Variants of a minibinder against a Gordonia deazaflavin-dependent oxidoreductase

Target, a nitroreductase family deazaflavin-dependent oxidoreductase from Gordonia: MKIPAVVARINKKVTNPIQRMWAPRLAPYAMVEHVGRKSGRKYSNPVLAWVQGDRLAIVLTYGRHTDWVRNVQAAGSFGLVRKSKHYTVTGPRVVPSDSPDIPRGARIPGRFFDSVLLGTLHED

Starting design, a minibinder of 66 residues: SIEEEYEAYKKMSDKYIADSVEKLKKSGEYSPEEVEEDREGLPAVLRQKFQRYLEKNYGFDFGPFQ

The site on the target includes two helical patches, one bearing Val6, Val7 and Ile10, the other Arg104, Ile108, Pro109 and Phe112. Strands contribute Tyr29, Leu48 and Trp50, and loops add Pro28, Thr61, Tyr62 and Phe113. The binder meets this largely hydrophobic surface with two helices, their connecting loop and a C-terminal loop.

All structures and binding outcomes here come from computation, and none has been measured. Each variant is made from the incumbent, the best design so far, and compared with it. Mutations always refer to the binder.

Is the predicted effect of Y16E, G41F and L46F on affinity enhancing, neutral or detrimental?

Result: Detrimental. In the incumbent, Tyr16 on helix 1 and Leu46 on helix 2 rest against target Phe112, while Gly41 grazes target Pro28 and Trp50. The variant cannot be placed reliably. A charge beside Phe112 or a ring crowded into glycine's space could be responsible, but the three effects cannot be separated.

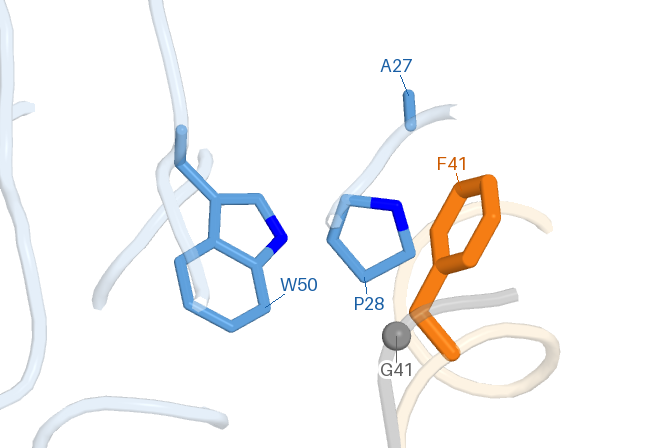
G41F near target Ala27, Pro28 and Trp50, with the old residue in gray, the new in orange and the target's in blue. In every panel, a dashed line is a polar contact in that particular model; the description keeps to bonds found in a majority of the models.

Does R52F sacrifice predicted binding strength?

Result: Yes, it does. Arg52 on binder helix 2 both hydrogen-bonds to target Tyr62 and lies against it. Phenylalanine's side chain cannot form that bond, a plausible reason for the loss, though the variant yields no dependable pose to check.

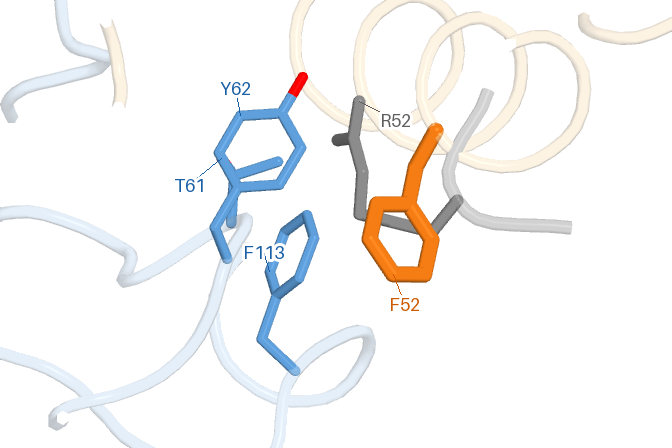
R52F beside target Thr61, Tyr62 and Phe113.

How is modelled binding affected by F60I?

Result: Positively, and the mutation is carried forward. Phe60 in the binder's C-terminal loop packs against target Val7, whereas the smaller, branched Ile60 only brushes target Ile3 and Val7. These lighter contacts do not explain the gain.

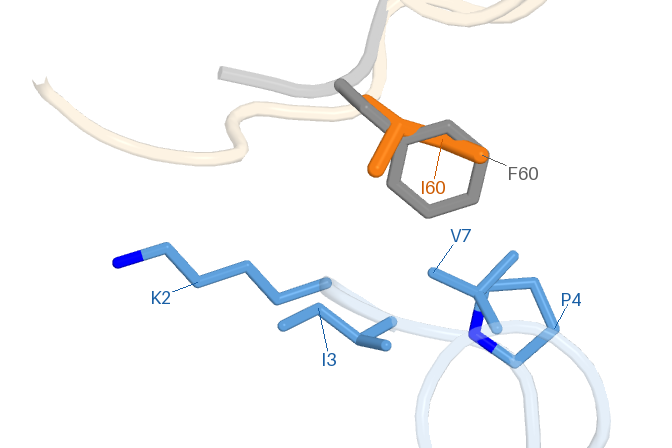
F60I with target Lys2, Ile3, Pro4 and Val7.

Which is expected to bind more tightly, the incumbent or a variant with L24S, I60E and Q66H?

Result: The incumbent, by a wide margin. Its Leu24 on helix 1 meets target Ile108. In its C-terminal loop, Ile60 skims target Ile3 and Val7, and Gln66 skims target Tyr62. The variant's placement is uncertain. Putting polar groups opposite two hydrophobic patches may be costly, but no single mutation can be blamed.

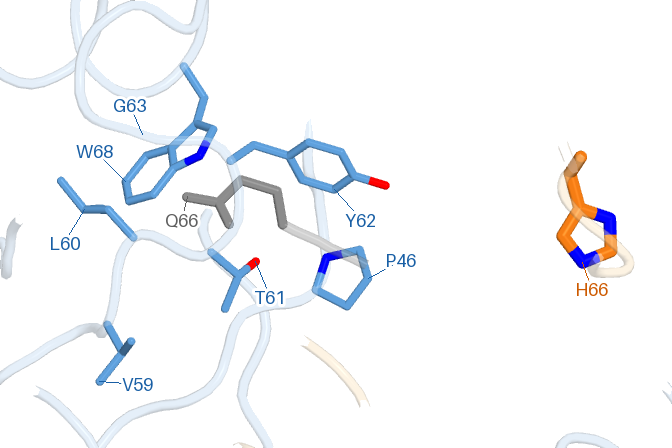
Q66H laid onto the earlier design's pose, among target residues including Pro46, Thr61, Tyr62 and Trp68.

How should the computed effect of F62V on affinity be classed: enhancing, neutral or detrimental?

Result: Strongly detrimental. Phe62 in the binder's C-terminal loop leans on target Val7, and with valine there no trustworthy pose emerges. Since both side chains are hydrophobic, the position probably depends on the ring's reach or broad surface.

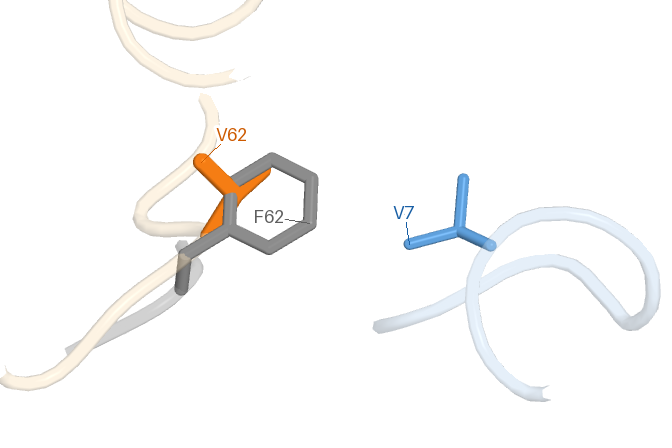
F62V laid onto the earlier design's pose, next to target Val7.

Does Y6R give up any modelled binding strength?

Result: No, it improves, and this variant becomes the incumbent. Tyr6 on binder helix 1 covers target Val6 and Ile10, while Arg6 only just reaches target Lys13 and Val14. The binder shifts, bringing its Glu5 onto target Val6 and Ile10 and its Tyr9 onto Ile10. Meanwhile binder Tyr16 leaves target Phe112, and binder Glu29 and Tyr30 leave target Arg104. The gain may owe more to this rearrangement than to arginine's own contacts.

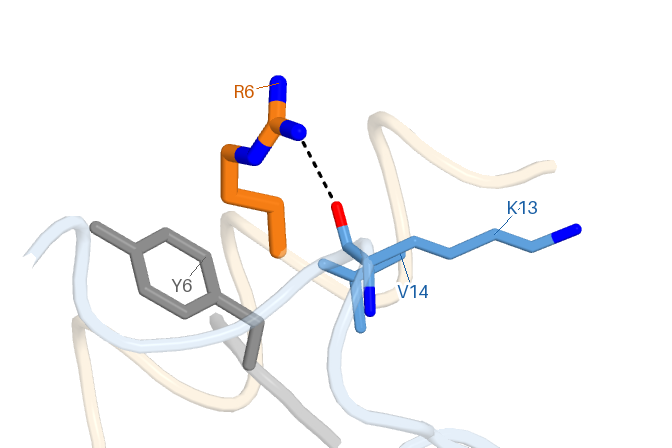
Y6R near target Lys13 and Val14, with the old binder laid onto the new pose.

How does predicted binding respond to E34D, V35A and R52K?

Result: Very negatively. All three sit on binder helix 2. Asp34 trades a salt bridge with target Arg107 for one with Arg104 and touches Ile108, while Ala35 loses valine's faint contact with Ile108. Lys52 bonds to the backbone of target Thr61, giving up arginine's hydrogen bond to Tyr62 and its packing against Tyr62 and Phe113. Binder Glu55 also stops packing on Tyr62. A weaker hold on that tyrosine would fit R52F too, although R52K is not tested alone.

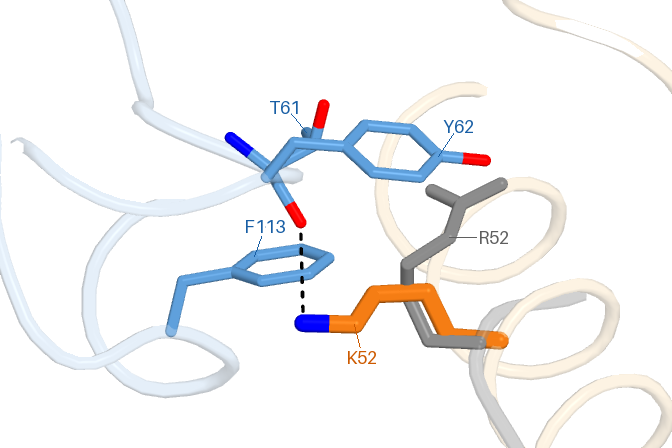
R52K with target Thr61, Tyr62 and Phe113.

Compare the G63S variant with the incumbent: which is predicted to bind more tightly?

Result: The G63S variant, which takes over. In the binder's C-terminal loop, Gly63 lightly touches target Lys12 and Tyr62, and Ser63 only Lys12. Elsewhere, binder Val45 gains target Trp50 and Phe112 and binder Pro64 gains target Asn16, while other contacts lapse, including the salt bridge to target Arg107. Serine is less flexible than glycine and may help indirectly by restricting the loop.

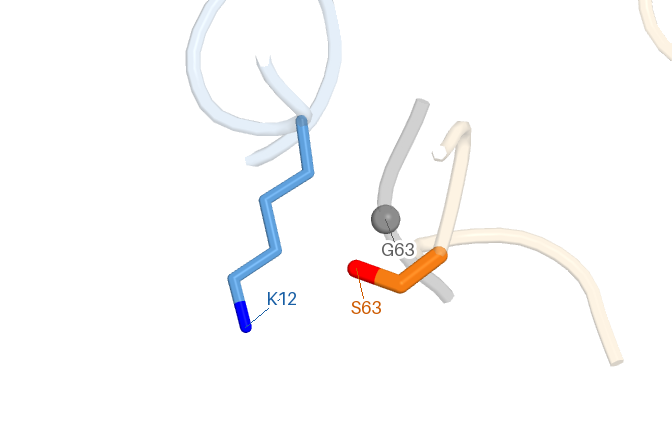
G63S beside target Lys12.

Taken together, are R6Y, E40I and I60F enhancing, neutral or detrimental for predicted affinity?

Result: Enhancing, and all three are kept. On binder helix 2, Glu40 hardly meets target Ala27 and Pro28, whereas Ile40 nestles against Leu26, Pro28 and Tyr29, a surface suited to a nonpolar side chain. Binder position 6 moves from target Val14 to Val6 and Ile10, and position 60 from target Ala8 and Ile10 to Val7. As the pose shifts, binder Tyr16 meets target Ile108 and Phe112 and binder Tyr30 regains target Arg104, while binder Glu5, Tyr9 and Met12 lose contacts. Ile40 is an appealing explanation, but its share cannot be separated from the two reversions.

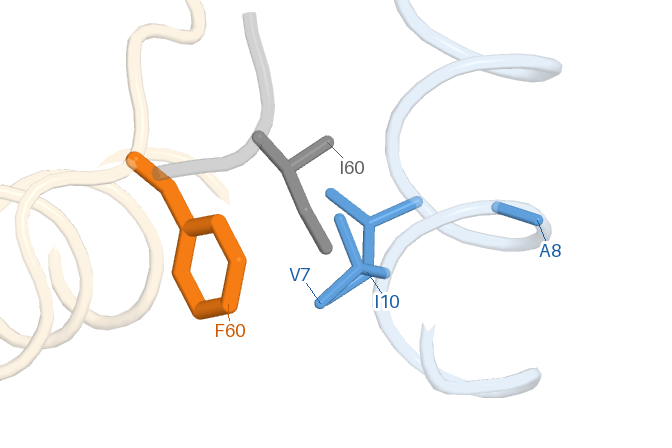
I60F with target Val7, Ala8 and Ile10.

Do A44S, L46F and Q66Y sacrifice computed binding strength?

Result: Yes, it falls. On binder helix 2, Ser44 retains target Leu48 and adds Tyr29, and Phe46 meets target Phe112 as leucine does. The binder's terminal residue swaps glancing contacts with target Val14, Thr15 and Pro46 for one with Tyr62. The cost may lie elsewhere, since binder Glu55 loses its hydrogen bond and packing with target Tyr62, and binder Tyr16 leaves target Ile108.

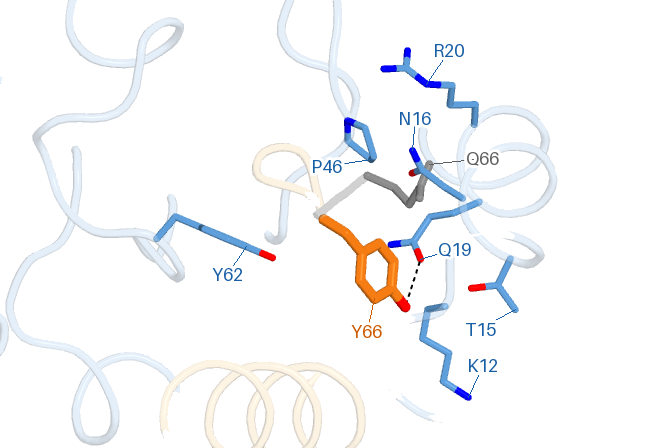
Q66Y among target residues including Thr15, Asn16, Pro46 and Tyr62.

How is expected binding affected by K49I?

Result: Negatively, and severely so. Lys49 on binder helix 2 lies along target Phe112 and Phe113 and donates a hydrogen bond to the Phe112 backbone. Ile49 keeps only the packing against Phe112, and among other changes binder Glu34 loses its salt bridge to target Arg104. Lysine seems to suit this spot by combining a long nonpolar stem with a polar tip.

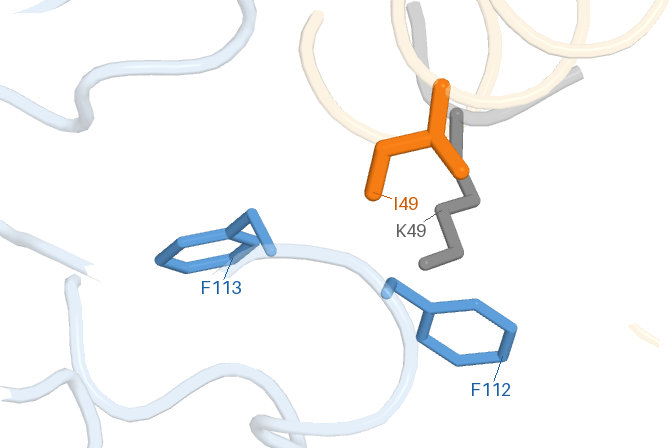
K49I against target Phe112 and Phe113.

Which has the tighter modelled binding, a variant with E34D, K49Q and Q66N or the incumbent?

Result: The incumbent, by far. On helix 2, the shorter Asp34 loses the salt bridge to target Arg104, although binder Glu29 forms one instead. Gln49 still lies against target Phe112 and Phe113 but lacks the backbone hydrogen bond, and terminal Asn66 merely grazes target Asn45. The missing bond echoes K49I, but the other mutations may contribute.

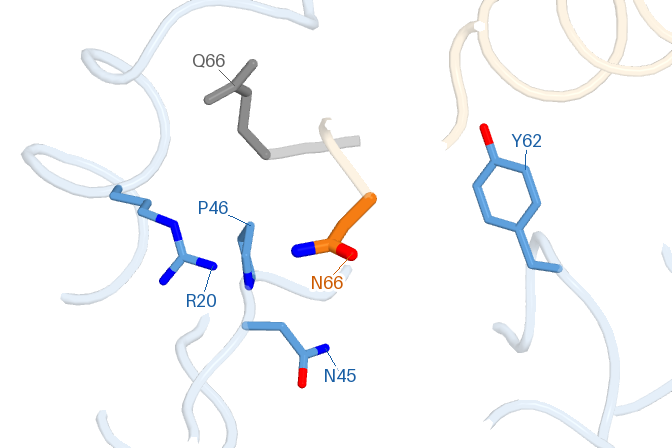
Q66N near target Arg20, Asn45, Pro46 and Tyr62, with the old binder laid onto the new pose.

Is V45I predicted to be enhancing, neutral or detrimental for affinity?

Result: Neutral, so valine stays. Val45 on binder helix 2 sits against target Pro109, Phe112 and Phe113. Isoleucine keeps these and also reaches target Leu48, Trp50 and Val59, while binder Lys49 loses its packing against Phe112. There appears to be room for an extra carbon, but touching more residues brings no clear benefit.

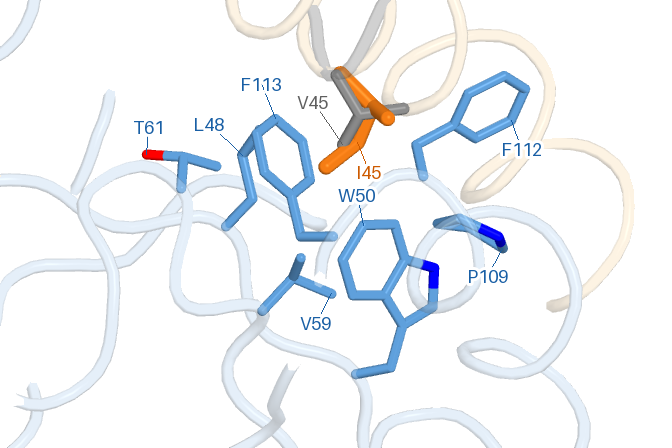
V45I amid target Leu48, Trp50, Val59, Thr61, Pro109, Phe112 and Phe113.

Does D38S give up any predicted binding strength?

Result: Yes, it does. Asp38 on binder helix 2 hydrogen-bonds to target Trp50 and rests on Pro109. Ser38 makes no lasting contact with the target, and binder Leu42 also parts from target Ile108. Serine is probably too short to span the gap.

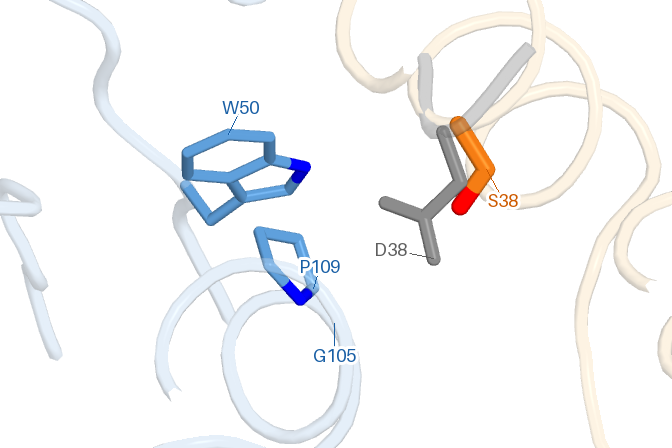
D38S with target Trp50, Gly105 and Pro109.

How is computed binding affected by D38Q?

Result: It isn't, really, and aspartate is retained. Gln38 preserves the contact with target Pro109 and hydrogen-bonds to the backbone of target Gly105 in place of Trp50. Read alongside D38S, this suggests that reach and a hydrogen bond matter more here than negative charge.

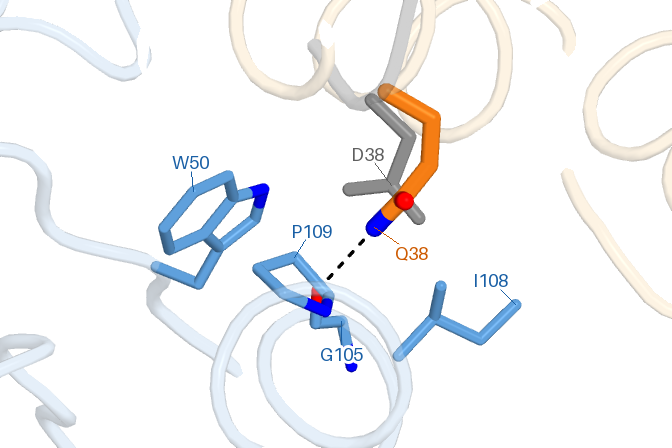
D38Q with target Trp50, Gly105, Ile108 and Pro109.

Compare the S63D variant with the incumbent: which is expected to hold the target more tightly?

Result: Neither; they look equivalent, and serine stays. In the incumbent's current pose, loop residue Ser63 touches target Tyr62 and makes a backbone hydrogen bond with it. Asp63 only brushes target Asn11 and Lys13, but binder Pro64 picks up target Tyr62 and binder Phe65 meets target Gln19, which may compensate.

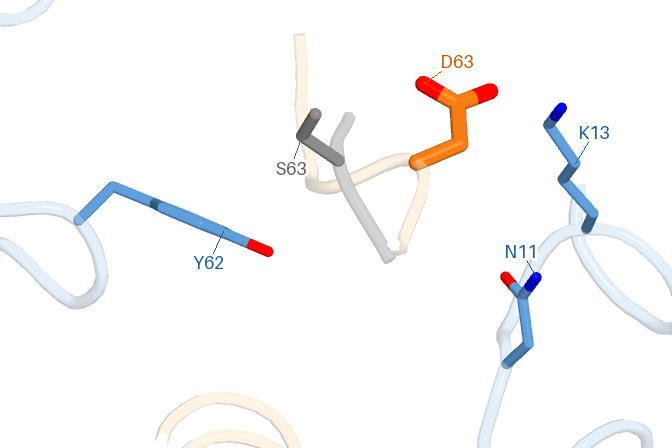
S63D near target Asn11, Lys13 and Tyr62.

The best design overall differs from the start by E40I and G63S. It is predicted to bind far better, with a confidently modelled interface. Its sequence is: SIEEEYEAYKKMSDKYIADSVEKLKKSGEYSPEEVEEDRIGLPAVLRQKFQRYLEKNYGFDFSPFQ

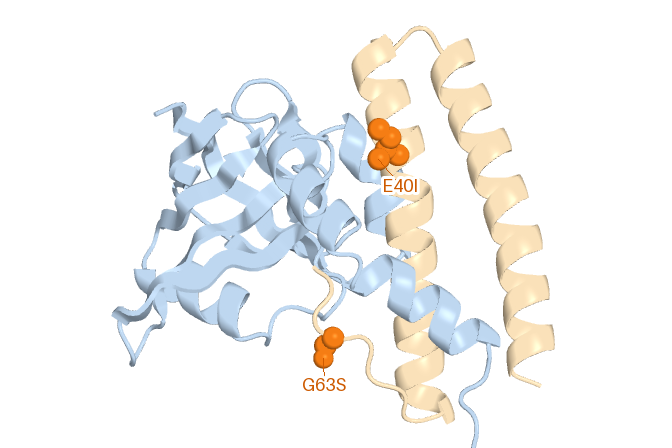
The whole final complex, with the target pale blue, the binder pale orange and the side chains changed by E40I and G63S as orange spheres.

What does this target want from a binder? The predictions favor an interface carried mainly by helix 2. Its nonpolar side chains include Ile40 against target Leu26, Pro28 and Tyr29, and valine or isoleucine at 45 against target Pro109, Phe112 and Phe113. Its key polar side chains both pack and hydrogen-bond: aspartate or glutamine at 38, Lys49 reaching the backbone of target Phe112, and Arg52, alongside Glu55, holding target Tyr62.

Beyond that helix, the favored design sets Tyr16 and Leu24 against the target patch around Ile108, and Tyr6, Phe60 and Phe62 against the patch around Val7 and Ile10. The ring at binder position 62 looks important, whereas the preferences at 6 and 60 may depend on pose. At 63, serine is preferred to glycine, and aspartate does about as well as serine.

The predictions argue against shortening the side chain to serine at 38 or valine at 62, and against replacing the hydrogen-bond donors at 49 and 52 with hydrophobic residues. More tentatively, since the evidence comes from combined mutations, they discourage acidic or small polar residues at 16, 24 and 60, and added bulk at 41 and 46.